# A helical minibinder against a DUF2321 protein

The target was a DUF2321 domain-containing protein from Mogibacterium, or possibly one domain of it.

Target sequence: MKYYPAIICKNGHVLSCRYSYQHKFCKTCGAEAISRCESCGYIIEGDLLSSGILTTYYEKPYYCPKCGAPYPWTIKLIDNAVELASLDAPLDEQSLAVIKNAIPYLITESIDTPVQAAKFAKITNNLSDFARTAIKSLLIDYVCDAAKSIIWG

The site was formed by loops that mixed aromatic, aliphatic and charged side chains. A 92-residue minibinder met it with helices 2 and 3.

Starting design: QTLLDLGQDLKDAYEDLANDKSQENIQAFENKFVQLIELMMDEYPDPKYEDPAWPVGYQMEQMAKAALNGEGIDEAAEEFDEALNKLDKLAN

Predicted starting complex, target first:
């Protein structure tokens, strides 16, 4: 127990990391604002309550820490990656699962990141130049440096 | 302690902070700020209350800014009261 609830829209715009937003909808994109996991009701973790009234650096979470469910902006990122990977031809179920399972390890570096990035790269290297470029444009700002080196290095 | 009682405690700390930006007054305001956030999280977990609680959080931040900037002191407190009373009416 140590966090303000964050208020973040379903498209992932952080409206407040300190439970301080006065509207129902995102002022940037119009999407619905939420402060709780839609699967289990746990708060979206914002700033630490102990940080005082000074603003700290904040990065929004991508998965609920209580139940593991992806937040709506994570679902959109995964769905968009799958859509781009399917531009040339439908992917089989195994390839879809590889993309979906890899995303969390591409966003945040962990011991599994090299394996997951290699699996992801294997699928994306078989795509057209257009699809590969589009996927890079989608993901490059979200993917950790270790994964970037493997996928696009 | 009730929502209105804690809200009044926050306003009292706010007035002290607006008059004197000492470390003691900053800490007192921050303590009540956090206590009110915690009370809202504990007493109003139902999604139907979240919309009225969000404006209370917003006005609490506006009071903090007003105290530090020295402008809109009374206005910020009045808007906080309005938001707090709306939340209180939902809880009866």
């Amino acid at each position: 127990m140590k966090y303000y609830p964050a208020i973040i829209c379903k498209n992932g715009h952080v409206l407040s990391c300190r439970y301080s937003y006065q509207h129902k909808f995102c002022k940037t994109c119009g999407a619905e604002a939420i402060s709780r996991c839609e699967s289990c009701g746990y708060i979206i973790e914002g700033d630490l309550l102990s940080s005082g009234i000074l603003t700290t650096y904040y990065e929004k979470p991508y998965y609920c820490p209580k139940c593991g469910a992806p937040y709506p902006w994570t679902i959109k990122l995964i769905d968009n990656a799958v859509e781009l990977a399917s531009l040339d031809a439908p992917l089989d179920e195994q390839s879809l699962a590889v993309i979906k399972n890899a995303i969390p390890y591409l966003i945040t570096e962990s011991i599994d990141t090299p394996v997951q990035a290699a699996k992801f790269a294997k699928i994306t290297n078989n795509l057209s130049d257009f699809a590969r470029t589009a996927i890079k444009s989608l993901l490059i700002d979200y993917v950790c440096d270790a994964a970037k080196s493997i996928i696009w290095g | 302690q009730t929502l209105l009682d804690l809200g009044q405690d926050l306003k009292d700390a706010y007035e002290d902070l607006a008059n004197d930006k000492s470390q003691e007054n900053i800490q007192a305001f921050e303590n009540k700020f956090v206590q009110l956030i915690e009370l809202m999280m504990d007493e109003y977990p139902d999604p139907k209350y979240e919309d009225p609680a969000w404006p209370v959080g917003y006005q609490m931040e506006q009071m903090a800014k007003a105290a530090l900037n020295g402008e809109g002191i009374d206005e910020a407190a009045e808007e906080f009261d309005e938001a707090l009373n709306k939340l209180d009416k939902l809880a009866n």

Helix 2 lay against the target's Tyr4, Pro5, Tyr19, Ile43, Leu49 and Ile53. Helix 3 reached the target's Ile7, the stretch from Arg18 to Lys24, and the one from Ala33 to Arg36. All structures and binding effects described here were computed predictions, not experimental measurements. Each trial mutated the working design, the best binder up to that point, and was compared with it.

## Helices 2 and 3 across the loops

Trial 1 put methionine in place of Val34, glutamine in place of Glu50 and valine in place of Tyr58, and was predicted to be strongly deleterious. No reliable complex emerged. Glu50 had formed a salt bridge with target Arg36, which uncharged glutamine cannot do, and Tyr58 had rested on target Ser20 and Gln22, perhaps beyond a valine's reach. The starting design was retained.

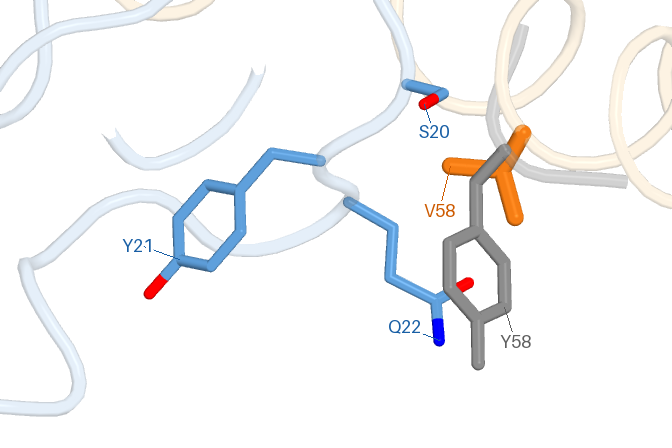
Valine in place of Tyr58 near target Ser20, Tyr21 and Gln22, with the old side chain gray, the new one orange and target residues blue. Only one of the repeated predictions is pictured each time, with dashes for its possible hydrogen bonds; the discussion ignores those that don't recur across predictions.

In trial 2, histidine in place of Met41, valine in place of Trp54 and isoleucine in place of Pro55 were predicted to be highly deleterious, and were discarded. The binder's placement became uncertain. Trp54 had spread its indole over target Ile7, Tyr19 and Ala33 through Ser35, a surface valine could hardly cover. The more polar histidine may also have suited target Pro5 and Ile43 less well than methionine.

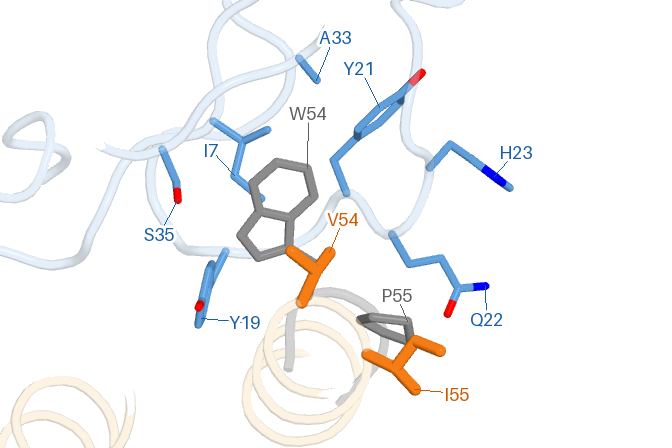
Valine in place of Trp54 and isoleucine in place of Pro55, with target Ile7, Tyr19, Gln22 and Ser35.

Isoleucine in place of Val34, methionine in place of Pro55 and phenylalanine in place of Tyr58 made up trial 3, also predicted to be severely deleterious and set aside. The original residues had touched target Leu49, Gln22 and Ser20. Two of the swaps were conservative, so keeping the aromatic ring at 58 did not by itself preserve the interface. Without a dependable pose, the cause remained unclear.

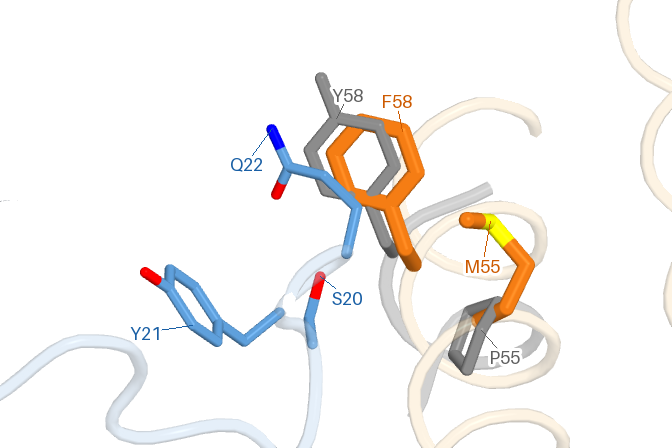
Phenylalanine in place of Tyr58 and methionine in place of Pro55, beside target Ser20, Tyr21 and Gln22.

Trial 4 combined glutamine in place of Met41, lysine in place of Glu50 and aspartate in place of Glu61. The set was predicted to be strongly deleterious, gave no trustworthy pose and was dropped. Lysine brought positive charge to a position that had paired with target Arg36, while the shorter aspartate may have fallen short of target Arg18. Glutamine offered a polar amide to the nonpolar patch at target Pro5 and Ile43.

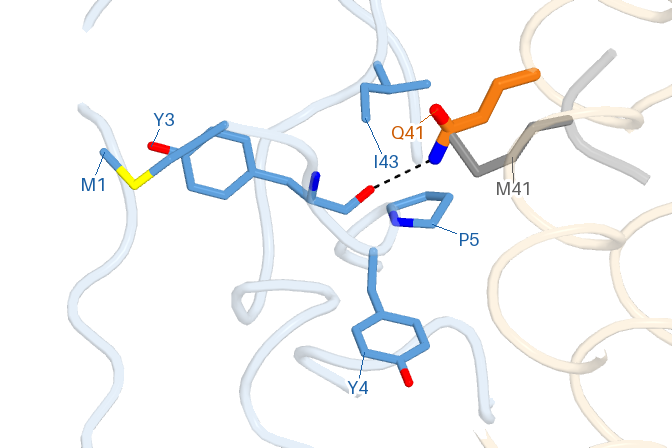
Glutamine in place of Met41, with target Tyr4, Pro5 and Ile43.

## Helix 2 beside the target's Tyr4

For trial 5, aspartate in place of Asn31 and arginine in place of Phe33 were predicted to be beneficial. The contacts did not readily explain this. Position 31 had no lasting target contact either way, and Arg33 exchanged phenylalanine's packing on target Tyr4 for a place near the like-charged target Arg18. Elsewhere, binder Glu30 gained a hydrogen bond to Tyr4, and binder Ile26 and Ile37 reached target Ile53 and Met1, respectively. These gains may have outweighed the loss of binder Asp51's salt bridge to target Lys24. This variant became the working design.

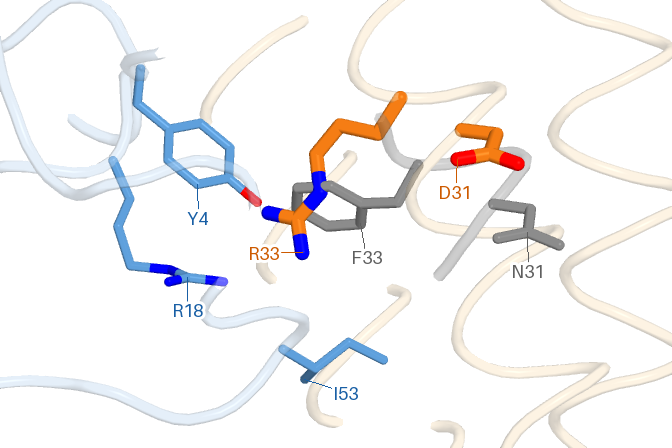
Arginine in place of Phe33 and aspartate in place of Asn31, with target Tyr4, Arg18 and Ile53.

Tryptophan in place of Ile37 and methionine in place of Glu38, in trial 6, were predicted to be highly deleterious and were not kept. The complex could not be modelled with confidence. Ile37 had fitted among target Met1, Tyr4, Pro5 and Tyr19, where an indole was plausibly the wrong shape, and methionine could not reproduce Glu38's hydrogen bond to the Met1 backbone.

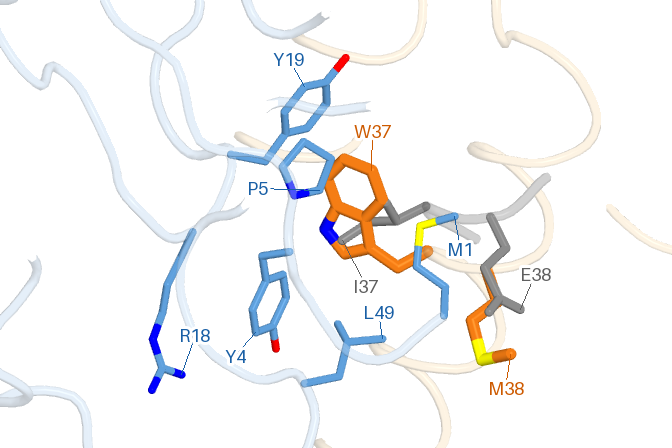
Tryptophan in place of Ile37 and methionine in place of Glu38, among target Met1, Tyr4, Pro5 and Tyr19.

## Helix 3 and the target's Tyr19

Trial 7 placed glutamine in place of Ala53 and methionine in place of Ala64, a pair predicted to be neutral. Binder position 53 only grazed target Tyr19, before and after. Position 64 lost its packing on target Ile53, as did binder Ile26 and Leu68, while Trp54 gained contact with target Gln22. Packing on Ile53 thus appeared dispensable. The working design stood.

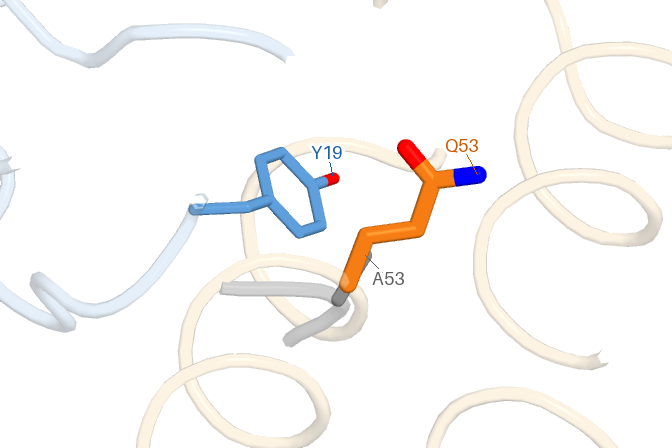
Glutamine in place of Ala53, next to target Tyr19.

With tyrosine in place of Gly57 and threonine in place of Tyr58, trial 8 was predicted to be severely deleterious and was rejected. No convincing pose remained. Gly57 had lightly brushed target Tyr19 and Ser20, and a glycine facing the target may leave little room for a side chain. Threonine also removed the ring that had lain on Ser20 and Gln22.

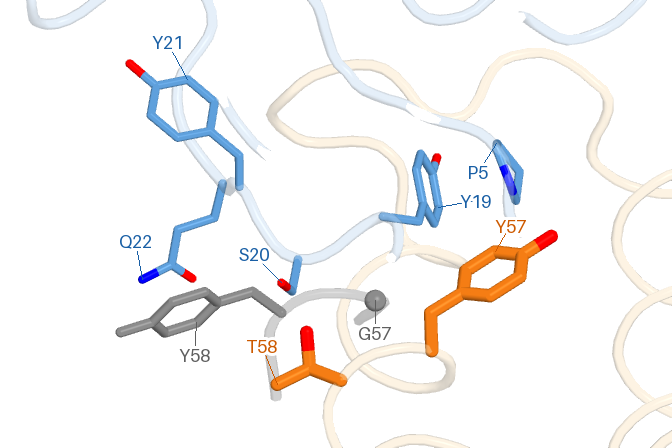
Threonine in place of Tyr58 and tyrosine in place of Gly57, with target Tyr19, Ser20 and Gln22.

Trial 9 introduced methionine in place of Ile26, tyrosine in place of Ile37 and glycine in place of Trp54. It was predicted to be strongly deleterious and went no further. Met26 still packed on target Ile53, and Tyr37 lay against target Tyr4, Pro5, Tyr19 and Leu49. Gly54, however, kept only a faint touch on Tyr19, abandoning target Ile7, His23 and Ala33 through Ser35. That loss of buried surface was the likeliest cause.

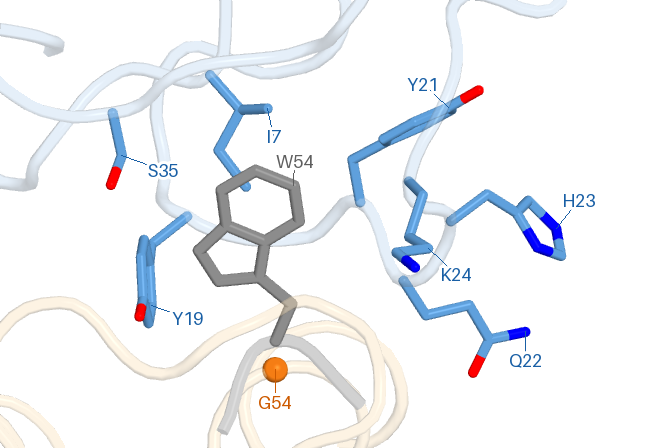
Glycine in place of Trp54, with target Ile7, Tyr19, His23 and Ser35.

## The target's amino terminus and the rim

Methionine in place of Val34, leucine in place of Ala64 and lysine in place of Glu79 were tested in trial 10 and predicted to be beneficial. Valine had reached only target Leu49, whereas the longer, flexible methionine also covered target Lys2, Tyr3 and Tyr4. Binder Glu38 shifted from target Met1 to a salt bridge with Lys2. Leu64 merely skimmed the target and Lys79, on helix 4, made no stable contact, so Met34 was the most plausible contributor. Its presence in trial 1 suggested that the accompanying mutations had done the damage there. All three mutations entered the working design.

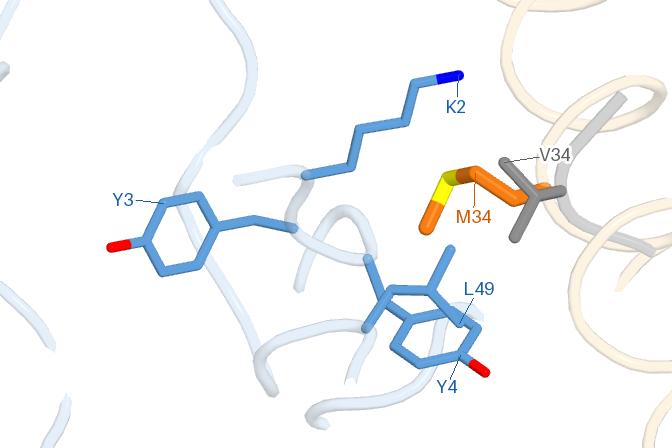
Methionine in place of Val34, with target Lys2, Tyr3, Tyr4 and Leu49.

Trial 11, with phenylalanine in place of Tyr14 and aspartate in place of Pro55, was predicted to be neutral. Position 14, on helix 1, stayed clear of the target, and aspartate brushed target Gln22 as lightly as proline had. Proline was apparently not required at this edge, but neither mutation was adopted.

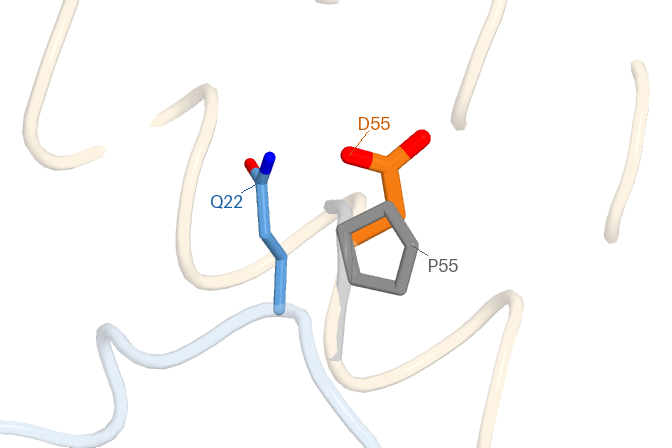
Aspartate in place of Pro55, beside target Gln22.

A neutral result was also predicted for trial 12, which had glutamine in place of Ala53, aspartate in place of Pro55 and glutamate in place of Met60. The first two remained marginal to target Tyr19 and Gln22, and position 60 stayed out of contact. Polar groups were probably tolerated because they could remain in water. The working design was unchanged.

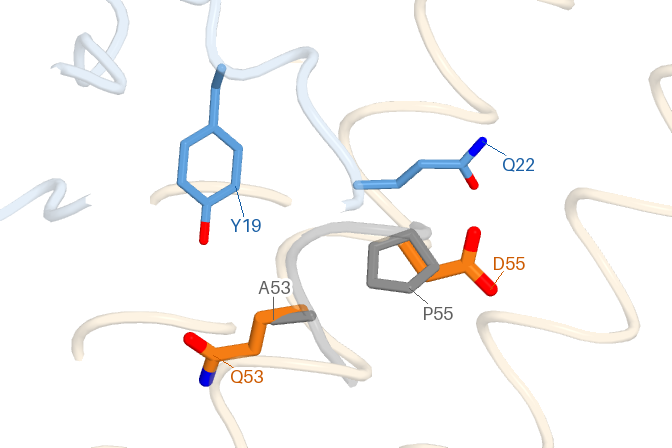
Glutamine in place of Ala53 and aspartate in place of Pro55, near target Tyr19 and Gln22.

In trial 13, glutamate in place of Met40 and glutamate in place of Lys65 were predicted to be neutral and were not carried forward. Met40 had scarcely met target Tyr19, whereas Glu40 packed against it and formed a hydrogen bond. Position 65 remained uninvolved. The new bond may only have repaid the cost of stripping water from a carboxylate.

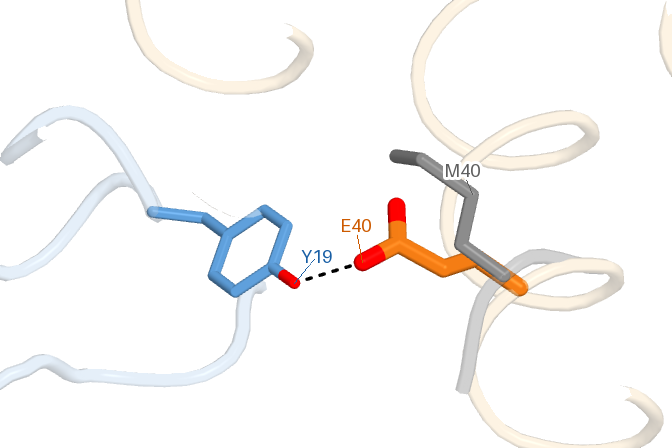
Glutamate in place of Met40, with target Tyr19.

## The middle of the interface and its margins

Trial 14 brought arginine in place of Glu30, valine in place of Ile37 and alanine in place of Met41, and was predicted to be highly deleterious. It yielded no reliable pose and was discarded. Glu30 had bonded to target Tyr4 and paired with target Arg18, so reversing its charge likely introduced repulsion. The two smaller side chains presumably left gaps over target Pro5, Tyr19 and Ile43.

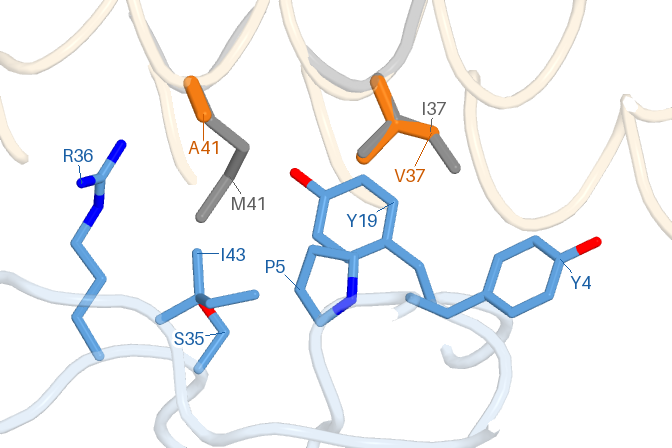
Alanine in place of Met41 and valine in place of Ile37, overlaid on the working design's pose, with target Pro5, Tyr19, Arg36 and Ile43.

Glutamate in place of Met40, glutamine in place of Ala53 and aspartate in place of Pro55 came together in trial 15, which was predicted to be neutral and was not adopted. All three sat at the fringe of target Tyr19 or Gln22, and binder Ile37 lost its packing on target Tyr4. Glu40's hydrogen bond did not recur, suggesting that it was a fragile one.

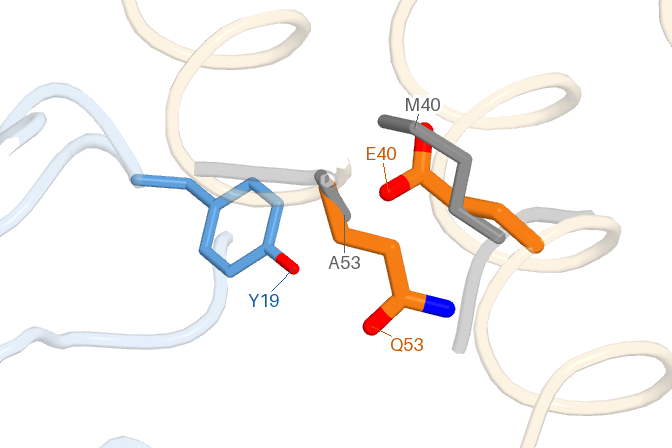
Glutamate in place of Met40 and glutamine in place of Ala53, near target Tyr19.

For trial 16, methionine in place of Arg33, proline in place of Glu50 and glutamine in place of Gly57 were predicted to be severely deleterious and were rejected. The pose was no longer well defined. In the working design, Arg33 packed on target Tyr4, while Glu50 no longer held a stable contact. Proline may have distorted helix 3, and glutamine, like tyrosine before it, may have crowded target Tyr19 and Ser20.

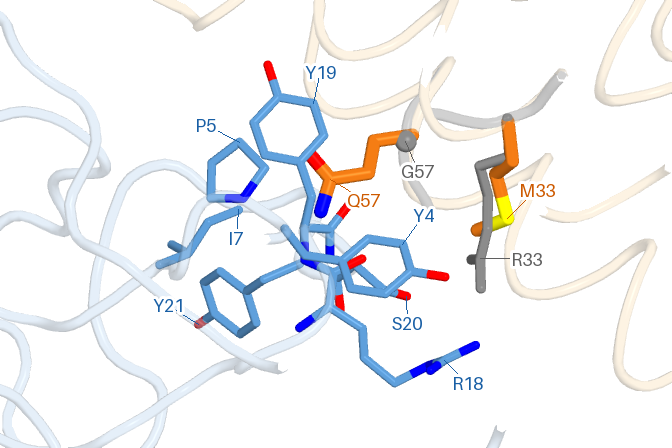
Glutamine in place of Gly57 and methionine in place of Arg33, overlaid on the working design's pose, with target Tyr4, Arg18, Tyr19 and Ser20.

Trial 17 paired glutamate in place of Ile37 with aspartate in place of Tyr58, and was predicted to be strongly deleterious. No credible complex formed, and the working design stayed. Glutamate would have put charge amid target Tyr4, Pro5 and Tyr19, probably a costly place to bury it, and aspartate removed the ring from target Gln22.

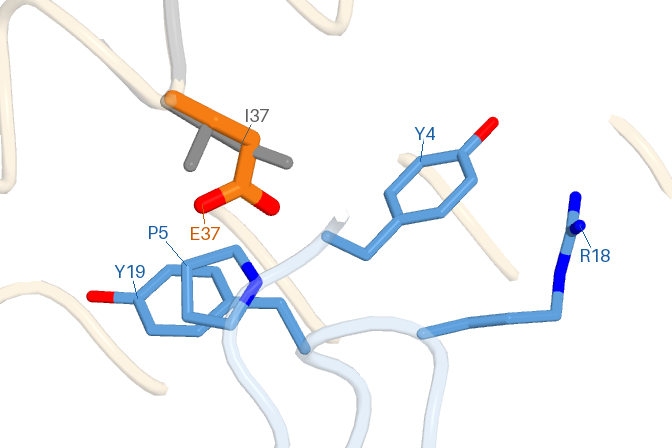
Glutamate in place of Ile37, overlaid on the working design's pose, with target Tyr4, Pro5, Arg18 and Tyr19.

Alanine in place of Leu6, valine in place of Met34 and glutamate in place of Asp51, in trial 18, were predicted to be deleterious and were not kept. Val34 again touched only target Leu49, and binder Glu38 left target Lys2 for Met1, reversing the rearrangement of trial 10. Binder Glu61 also lost its salt bridge to target Arg18, and Glu51's new packing on target Lys24 apparently did not compensate. This supported a role for Met34, although Ala6, away from the target, could have loosened the binder's fold.

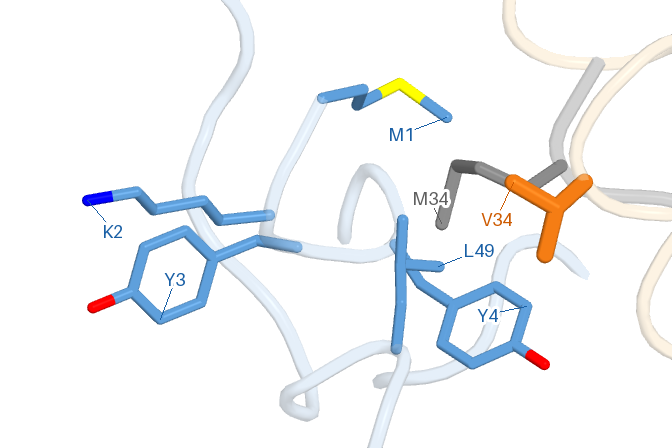
Valine in place of Met34, with target Lys2, Tyr3, Tyr4 and Leu49.

## The interface as a whole

The best design was that of trial 10, carrying Asp31, Arg33, Met34, Leu64 and Lys79. Its interface was modelled with confidence, and it was predicted to be a large improvement on the start.

Final design: QTLLDLGQDLKDAYEDLANDKSQENIQAFEDKRMQLIELMMDEYPDPKYEDPAWPVGYQMEQMLKAALNGEGIDEAAEKFDEALNKLDKLAN

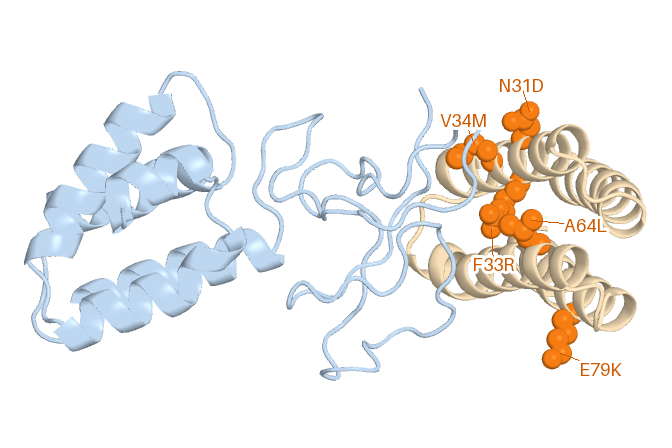
The final complex, with the target pale blue, the binder pale orange and side chains that differ from the start as orange spheres.

Since mutations always came in groups, the role of each position was inferred. The predictions favored a nonpolar ridge on helix 2: a long, flexible Met34 across target Lys2, Tyr3, Tyr4 and Leu49, a branched Ile37 against Tyr4, Pro5 and Tyr19, and Met41 reaching Pro5 and Ile43. On helix 3 they favored the broad ring of Trp54 over target Ile7, Tyr19 and Ala33 through Ser35, with Tyr58 on target Gln22 and no side chain at 57.

Around this core, the favored design set Glu30 and Glu61 against target Arg18 and Glu38 against target Lys2, with Arg33 lying on target Tyr4. Binder positions 40, 53 and 55 accepted polar residues without predicted gain. The predictions argued against shrinking Trp54, changing the size or polarity of Ile37 or Met41, replacing Tyr58, filling position 57, or turning positive charge toward the target's arginines from positions 30 and 50.